# A two-helix minibinder for adenylate kinase

A phenylalanine, set just after two glycines in a loop, marks the binding site on this adenylate kinase from Planctomycetota. Around it, hydrophobic patches alternate with arginines.

Target sequence: MRIVFIGPPGAGKGTQCKRLAKLLHAAHLSTGDMLRSVDRHSDLGRRIAGYIDDGGFAPDELIMEIVTARLAEIDYNKSCLFDGFPRTLRQAEMFDEILASQNSQIDLVINLEVDRDELVSRLLDRAKVEHRLDDNLSAISTRLQIYSTVTVPLLAYYGEKGIVKTIDATASADIVFERVKACVLGHSGDRPR

Starting binder: DDEEELEEYFDEAFDDYMIFMDFLEENRENMSDEEREEVIRLIEEARSEWMDYLRYSFYERRR

Here is the predicted structure of the unmutated complex.
Amino acid sequence: MRIVFIGPPGAGKGTQCKRLAKLLHAAHLSTGDMLRSVDRHSDLGRRIAGYIDDGGFAPDELIMEIVTARLAEIDYNKSCLFDGFPRTLRQAEMFDEILASQNSQIDLVINLEVDRDELVSRLLDRAKVEHRLDDNLSAISTRLQIYSTVTVPLLAYYGEKGIVKTIDATASADIVFERVKACVLGHSGDRPR
Amino acid sequence: DDEEELEEYFDEAFDDYMIFMDFLEENRENMSDEEREEVIRLIEEARSEWMDYLRYSFYERRR
């Protein structure tokens, strides 16, 4: 079973993914973890090192190569939870093409929603910068606006496939996990094997 | 533990970096100078947060 997690900054997406991965004995595939697992002496590793050292931008094609390399290492009998990828419509389209070439697909998209005021509060509590509060609030507002703008077409893409489940993630991490767990276990129980 | 929490913060920063970069590329020609400067600032903040972790993970683990 292949599950994508989507959520704004501060939603607790990584925490929920890790807890669910333990429950399902699934691979937790974060974009950062996939980057860290690349062999730095490989051609791919040297290209990544070039981006790190030069401060360049990582193109979607490089990200897709990293994801493809990681997928080649995964046991097909094991569930996979994707955290941090795909993030954009273009990435989702490219990802579906790769999975289709492997006779596979995304089975479920979990979208974590959190009240804006709660997100702002969480992000302010995590700020470690010596900025004025209004500077921090402005930056947070812009981050959330950009997230919404980029994420709407992504969720529409998966929504047309009928695989998006939206979960209210405003509550405590434990309550949200029970909702995530119920969603995933209900999905498995509803699908023939 | 402390390393897991640090990894989560860096993974969120990488997520932000990817999202802001996509936004910049999709909207570059339709942005005001002020909007573009704001987005670039956000990109550099996100990049700064995750690059230190990736540099540590990628280079300092080769003992």

All structures and effects here are computed, with outcomes reflecting a modelled interface score that no experiment has confirmed. Each variant carries mutations in the 63-residue binder and is compared with the incumbent, the best design so far.

## The hydrophobic patches

Glu45→Pro, Arg47→Ile and Phe58→Leu together give a predicted loss. In the incumbent, Arg47 hydrogen-bonds to the backbone of target Gly55, and Phe58 lies against target Arg40, Gly45 and Ile52. The variant cannot be placed reliably, so the cause is uncertain, though proline may disrupt the second helix.

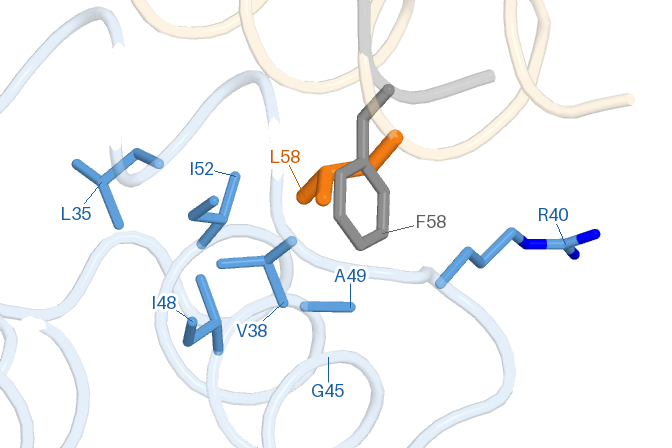
Phe58→Leu near target Arg40, Gly45 and Ile52, with the old side chain gray, the new one orange and target residues blue. Here and below, any dashes link polar atoms that lie close in one sampled model; the description keeps to bonds found in a majority of the models.

With Ile19→Asn, Phe20→Trp and Phe23→Thr, the design is expected to be a far weaker binder. All three original residues meet target Ile146, and Ile19 and Phe23 also cover target Val150. No dependable complex emerges, but small polar side chains plausibly suit this greasy surface poorly.

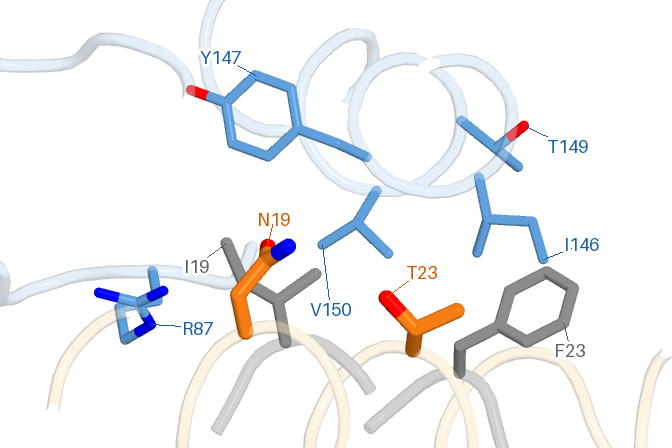
Ile19→Asn and Phe23→Thr beside target Ile146, Thr149 and Val150.

## The first helix and its polar surroundings

Asp15→Ile with Tyr17→Ile is predicted to be neutral. Position 15 gives up salt bridges to target Lys13 and Arg87, but escapes the like charge of target Asp83 and rests on target Gly84 and Arg87. Position 17 loses its hydrogen bond to the target's Gly56 backbone and most of its contact with target Phe57. These effects may cancel.

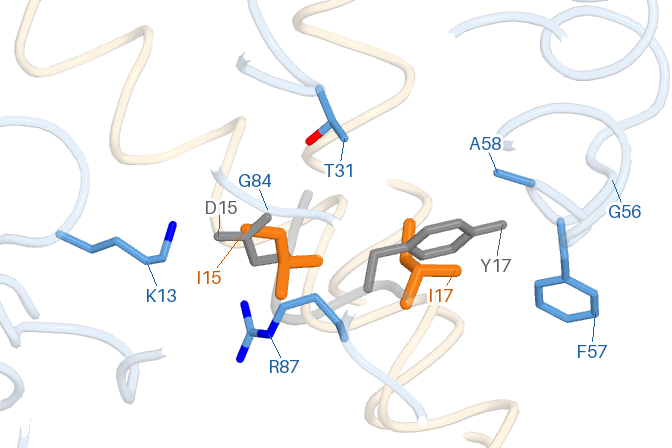
Asp15→Ile and Tyr17→Ile with target Lys13, Phe57 and Arg87.

Tyr9→Arg, Asp11→Gln and Phe23→Tyr are predicted to strengthen binding, and all three enter the incumbent. Gln11 trades the aspartate's links to target Ser30 and Arg36 for hydrogen bonds with target Thr31 and Gly32, whose backbone suits an amide partner. Tyr23 keeps the phenylalanine's contacts, while neither residue at position 9 steadily touches the target. No mutation can be credited alone.

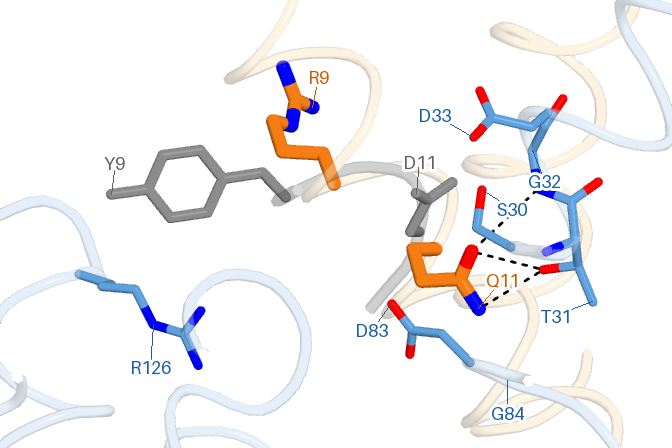
Asp11→Gln and Tyr9→Arg, with target Ser30, Thr31 and Gly32.

Combining Gln11→Glu, Phe14→Met and Phe58→Trp leaves the score essentially unchanged. Glu11 restores the hydrogen bond to target Ser30 and the salt bridge to target Arg36. That may offset thinner packing, as Met14 loses target Ile63 and Trp58 retains only target Arg40.

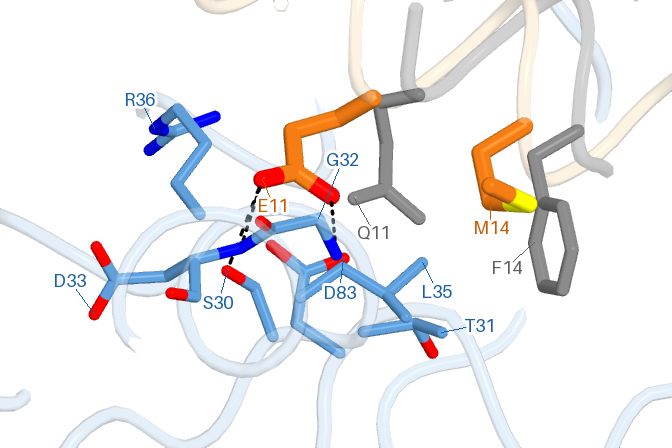
Gln11→Glu and Phe14→Met near target Ser30, Thr31 and Arg36.

On its own, Phe14→Met is predicted to be deleterious. Phenylalanine spans target Thr31 and Ile63, whereas methionine reaches only the threonine. A broad, rigid ring seems to fill this space better than a flexible chain, which suggests that the accompanying mutations compensated in the previous variant.

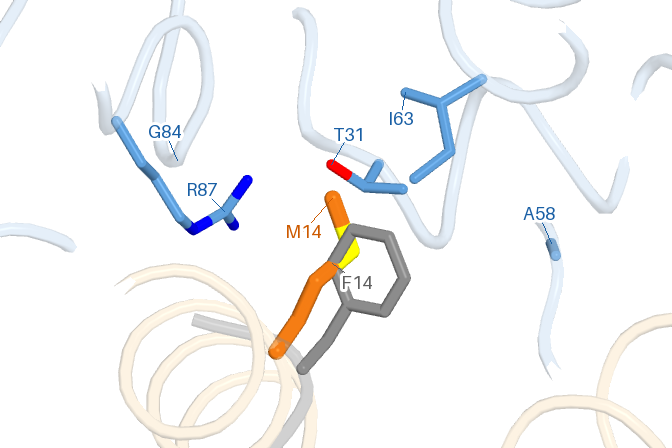
Phe14→Met with target Thr31 and Ile63.

Glu8→Asp, Phe14→Arg and Asp22→Gly produce a large predicted loss. The incumbent's Glu8 only grazes target Lys18, while its Asp22 sits against target Thr88 and Val150. The variant's position is too uncertain to read contacts, but arginine would put charge into the ring's hydrophobic space, and glycine tends to loosen helices.

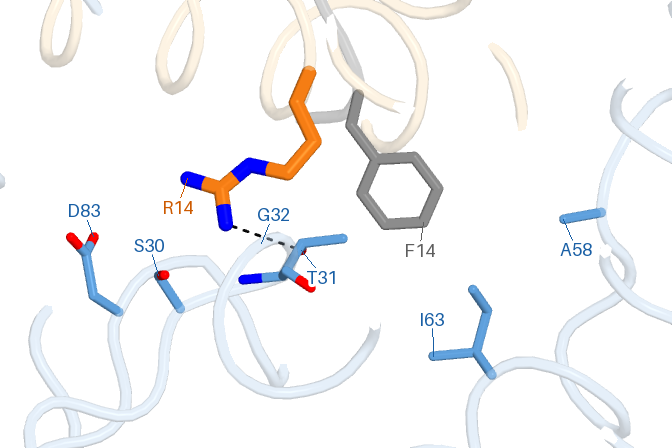
Phe14→Arg near target Thr31 and Ile63.

## The second helix

Glu38→Arg has no clear predicted effect. A hydrogen bond to target Thr142 gives way to glancing contact with that residue and target Ser138. Tolerance of a charge reversal suggests that this position contributes little.

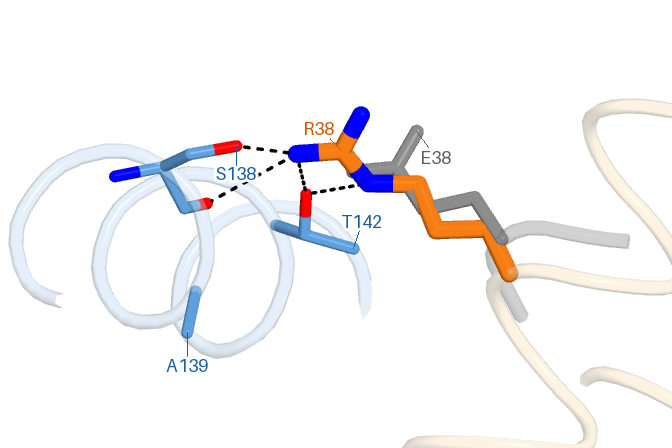
Glu38→Arg beside target Ser138 and Thr142.

The variant with Trp50→Val and Ser57→Leu is expected to be a stronger binder and becomes the incumbent. Serine hardly reaches target Arg36, but leucine packs against both it and target Leu35. Val50 loses the tryptophan's contact with target Ala58, and binder Met18 now meets target Arg87. The leucine's added nonpolar surface is a plausible cause, although it is not tested alone.

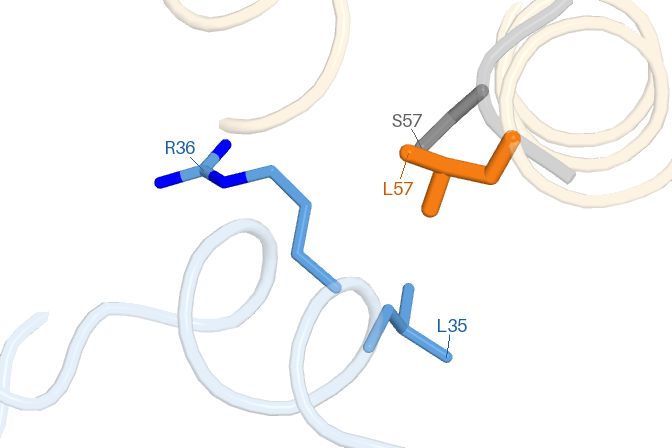
Ser57→Leu with target Leu35 and Arg36.

Met51→Thr, Leu54→Val and Glu60→Tyr bring neither a predicted gain nor a loss. Both shortened side chains still touch target Ile52, although Val54 no longer reaches target Leu35, and binder Phe58 slips off target Ile52. Position 60 stays clear of the target. Some trimming here appears tolerable.

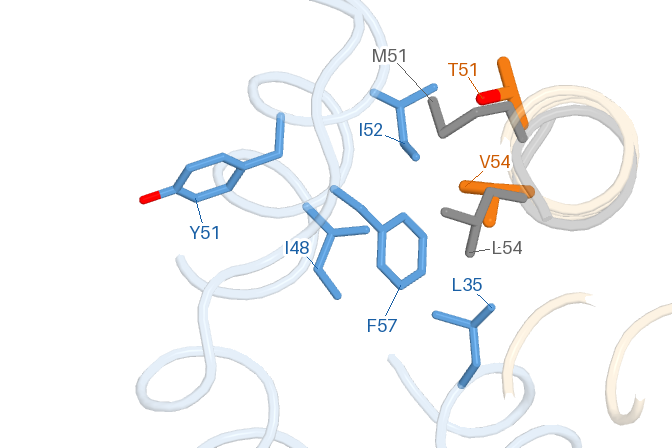
Leu54→Val and Met51→Thr near target Leu35 and Ile52.

## The edges of the interface

Glu8→Arg is level with the incumbent by the score. It exchanges a salt bridge to target Lys18 for contact with the like-charged target Arg126. That bridge comes and goes between models, so it may be worth little.

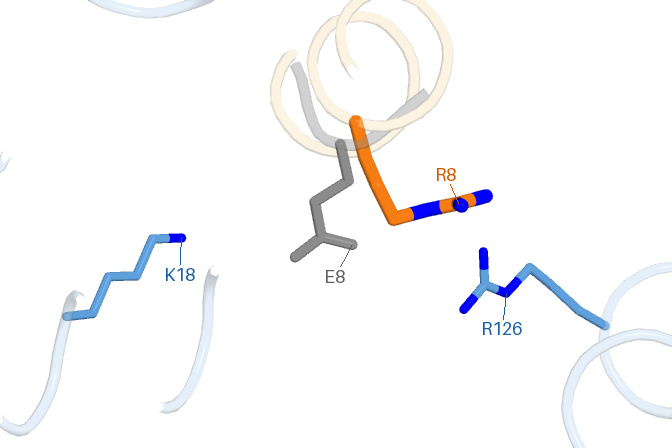
Glu8→Arg with target Lys18 and Arg126.

Arg9→Ala with Asn27→Leu is also predicted to be neutral. Position 9 still has no lasting contact, and Leu27 merely brushes target Thr149, probably burying too little surface to matter. Binder Gln11 switches its hydrogen bonding from target Thr31 to target Asp83.

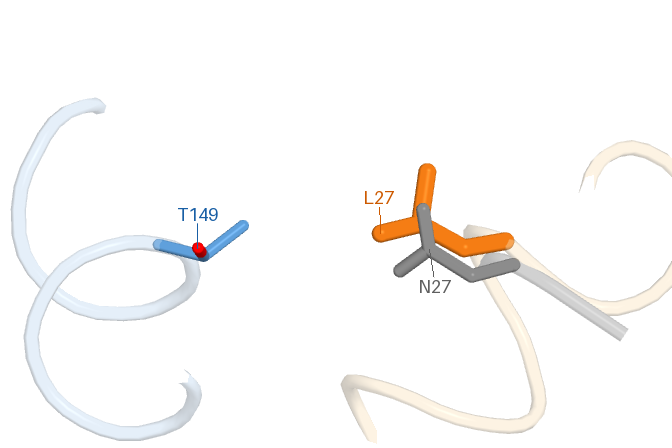
Asn27→Leu beside target Thr149.

## The target's arginines and nearby residues

Glu12→Gln, Phe58→Met and Arg63→Lys are predicted to weaken binding. Uncharged Gln12 forfeits salt bridges to target Arg126 and Arg143 and lies against target Pro9 instead. Met58 holds on to target Arg40 but loses target Gly45, Ile48 and Ile52, while position 63 makes no steady contact. Either loss could matter, though Trp58 shed the same packing in a neutral variant.

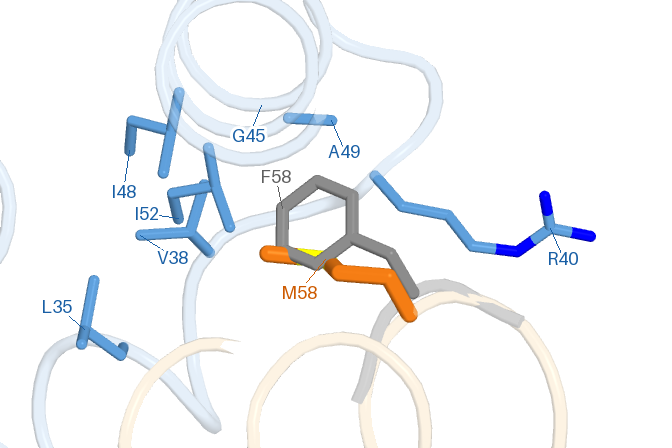
Phe58→Met among target Arg40, Gly45, Ile48 and Ile52.

The combination of Gln11→Ser, Leu54→Phe and Arg55→Lys is inferior by the score. Ser11 bonds to the target's Gly32 backbone but lacks the glutamine's hold on target Thr31. Lys55 retains little contact with target Ile52, and binder Phe58 loses its backbone hydrogen bond to target Arg40. Phe54 adds contact with target Phe57, apparently not enough to compensate.

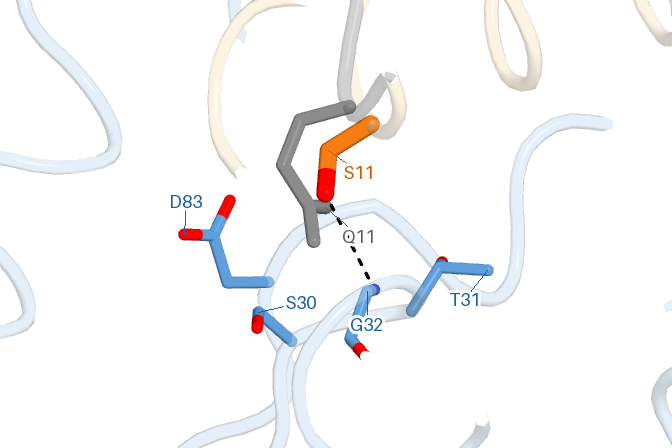
Gln11→Ser near target Thr31 and Gly32.

Asp15→Ser alone is a predicted gain and is carried forward. Serine abandons the salt bridges to target Lys13 and Arg87 and scarcely touches the arginine, while binder Gln11 shifts from target Thr31 toward target Gly32. The contacts do not explain the improvement. Possibly a charge is costly to bury here, close to target Asp83 in some models. Isoleucine also removed that charge, but the accompanying Tyr17→Ile may have masked any benefit.

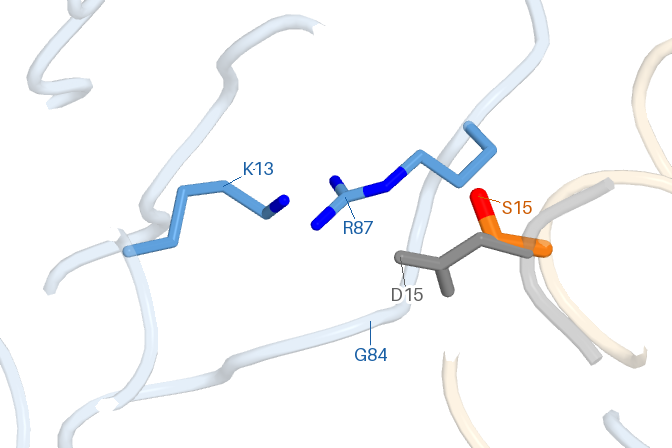
Asp15→Ser with target Lys13, Gly84 and Arg87.

## The assembled interface

The best design carries Tyr9→Arg, Asp11→Gln, Asp15→Ser, Phe23→Tyr, Trp50→Val and Ser57→Leu. It is expected to be a far stronger binder than the starting design, and its interface is modelled with confidence.

Best design: DDEEELEERFQEAFSDYMIFMDYLEENRENMSDEEREEVIRLIEEARSEVMDYLRYLFYERRR

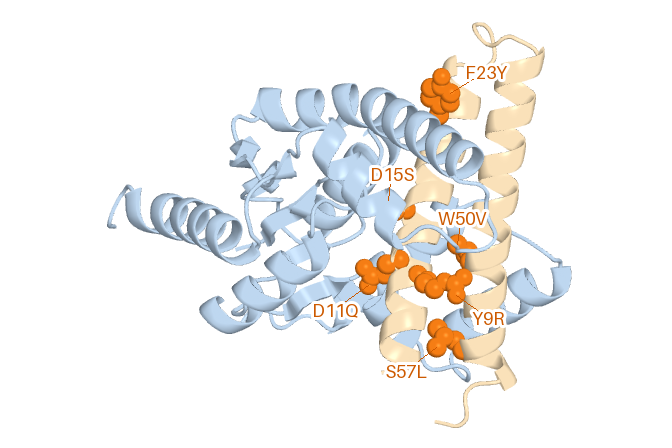
The whole complex, with the target pale blue, the binder pale orange and side chains that differ from the start as orange spheres.

## What the target wants

On the binder's first helix, the predictions favor phenylalanine at position 14 against target Thr31 and Ile63, and serine over aspartate at position 15. These two preferences rest on single mutations, whereas the following ones are inferred from combinations.

Large, mostly nonpolar residues at binder positions 19, 20 and 23 cover the patch around target Ile146 and Val150. On the second helix, Leu57 suits target Leu35 and Arg36, and Phe58 spans target Arg40 to Ile52. Among the binder's polar contacts, the models favor Glu12 between target Arg126 and Arg143, and a long hydrogen-bonding side chain at position 11 near target Gly32.

Binder positions 8, 9, 27, 38 and 60 appear permissive. The predictions argue against methionine or charge at position 14, small polar residues on the hydrophobic patches, and proline or glycine within the helices. They also caution against assuming that every salt bridge helps.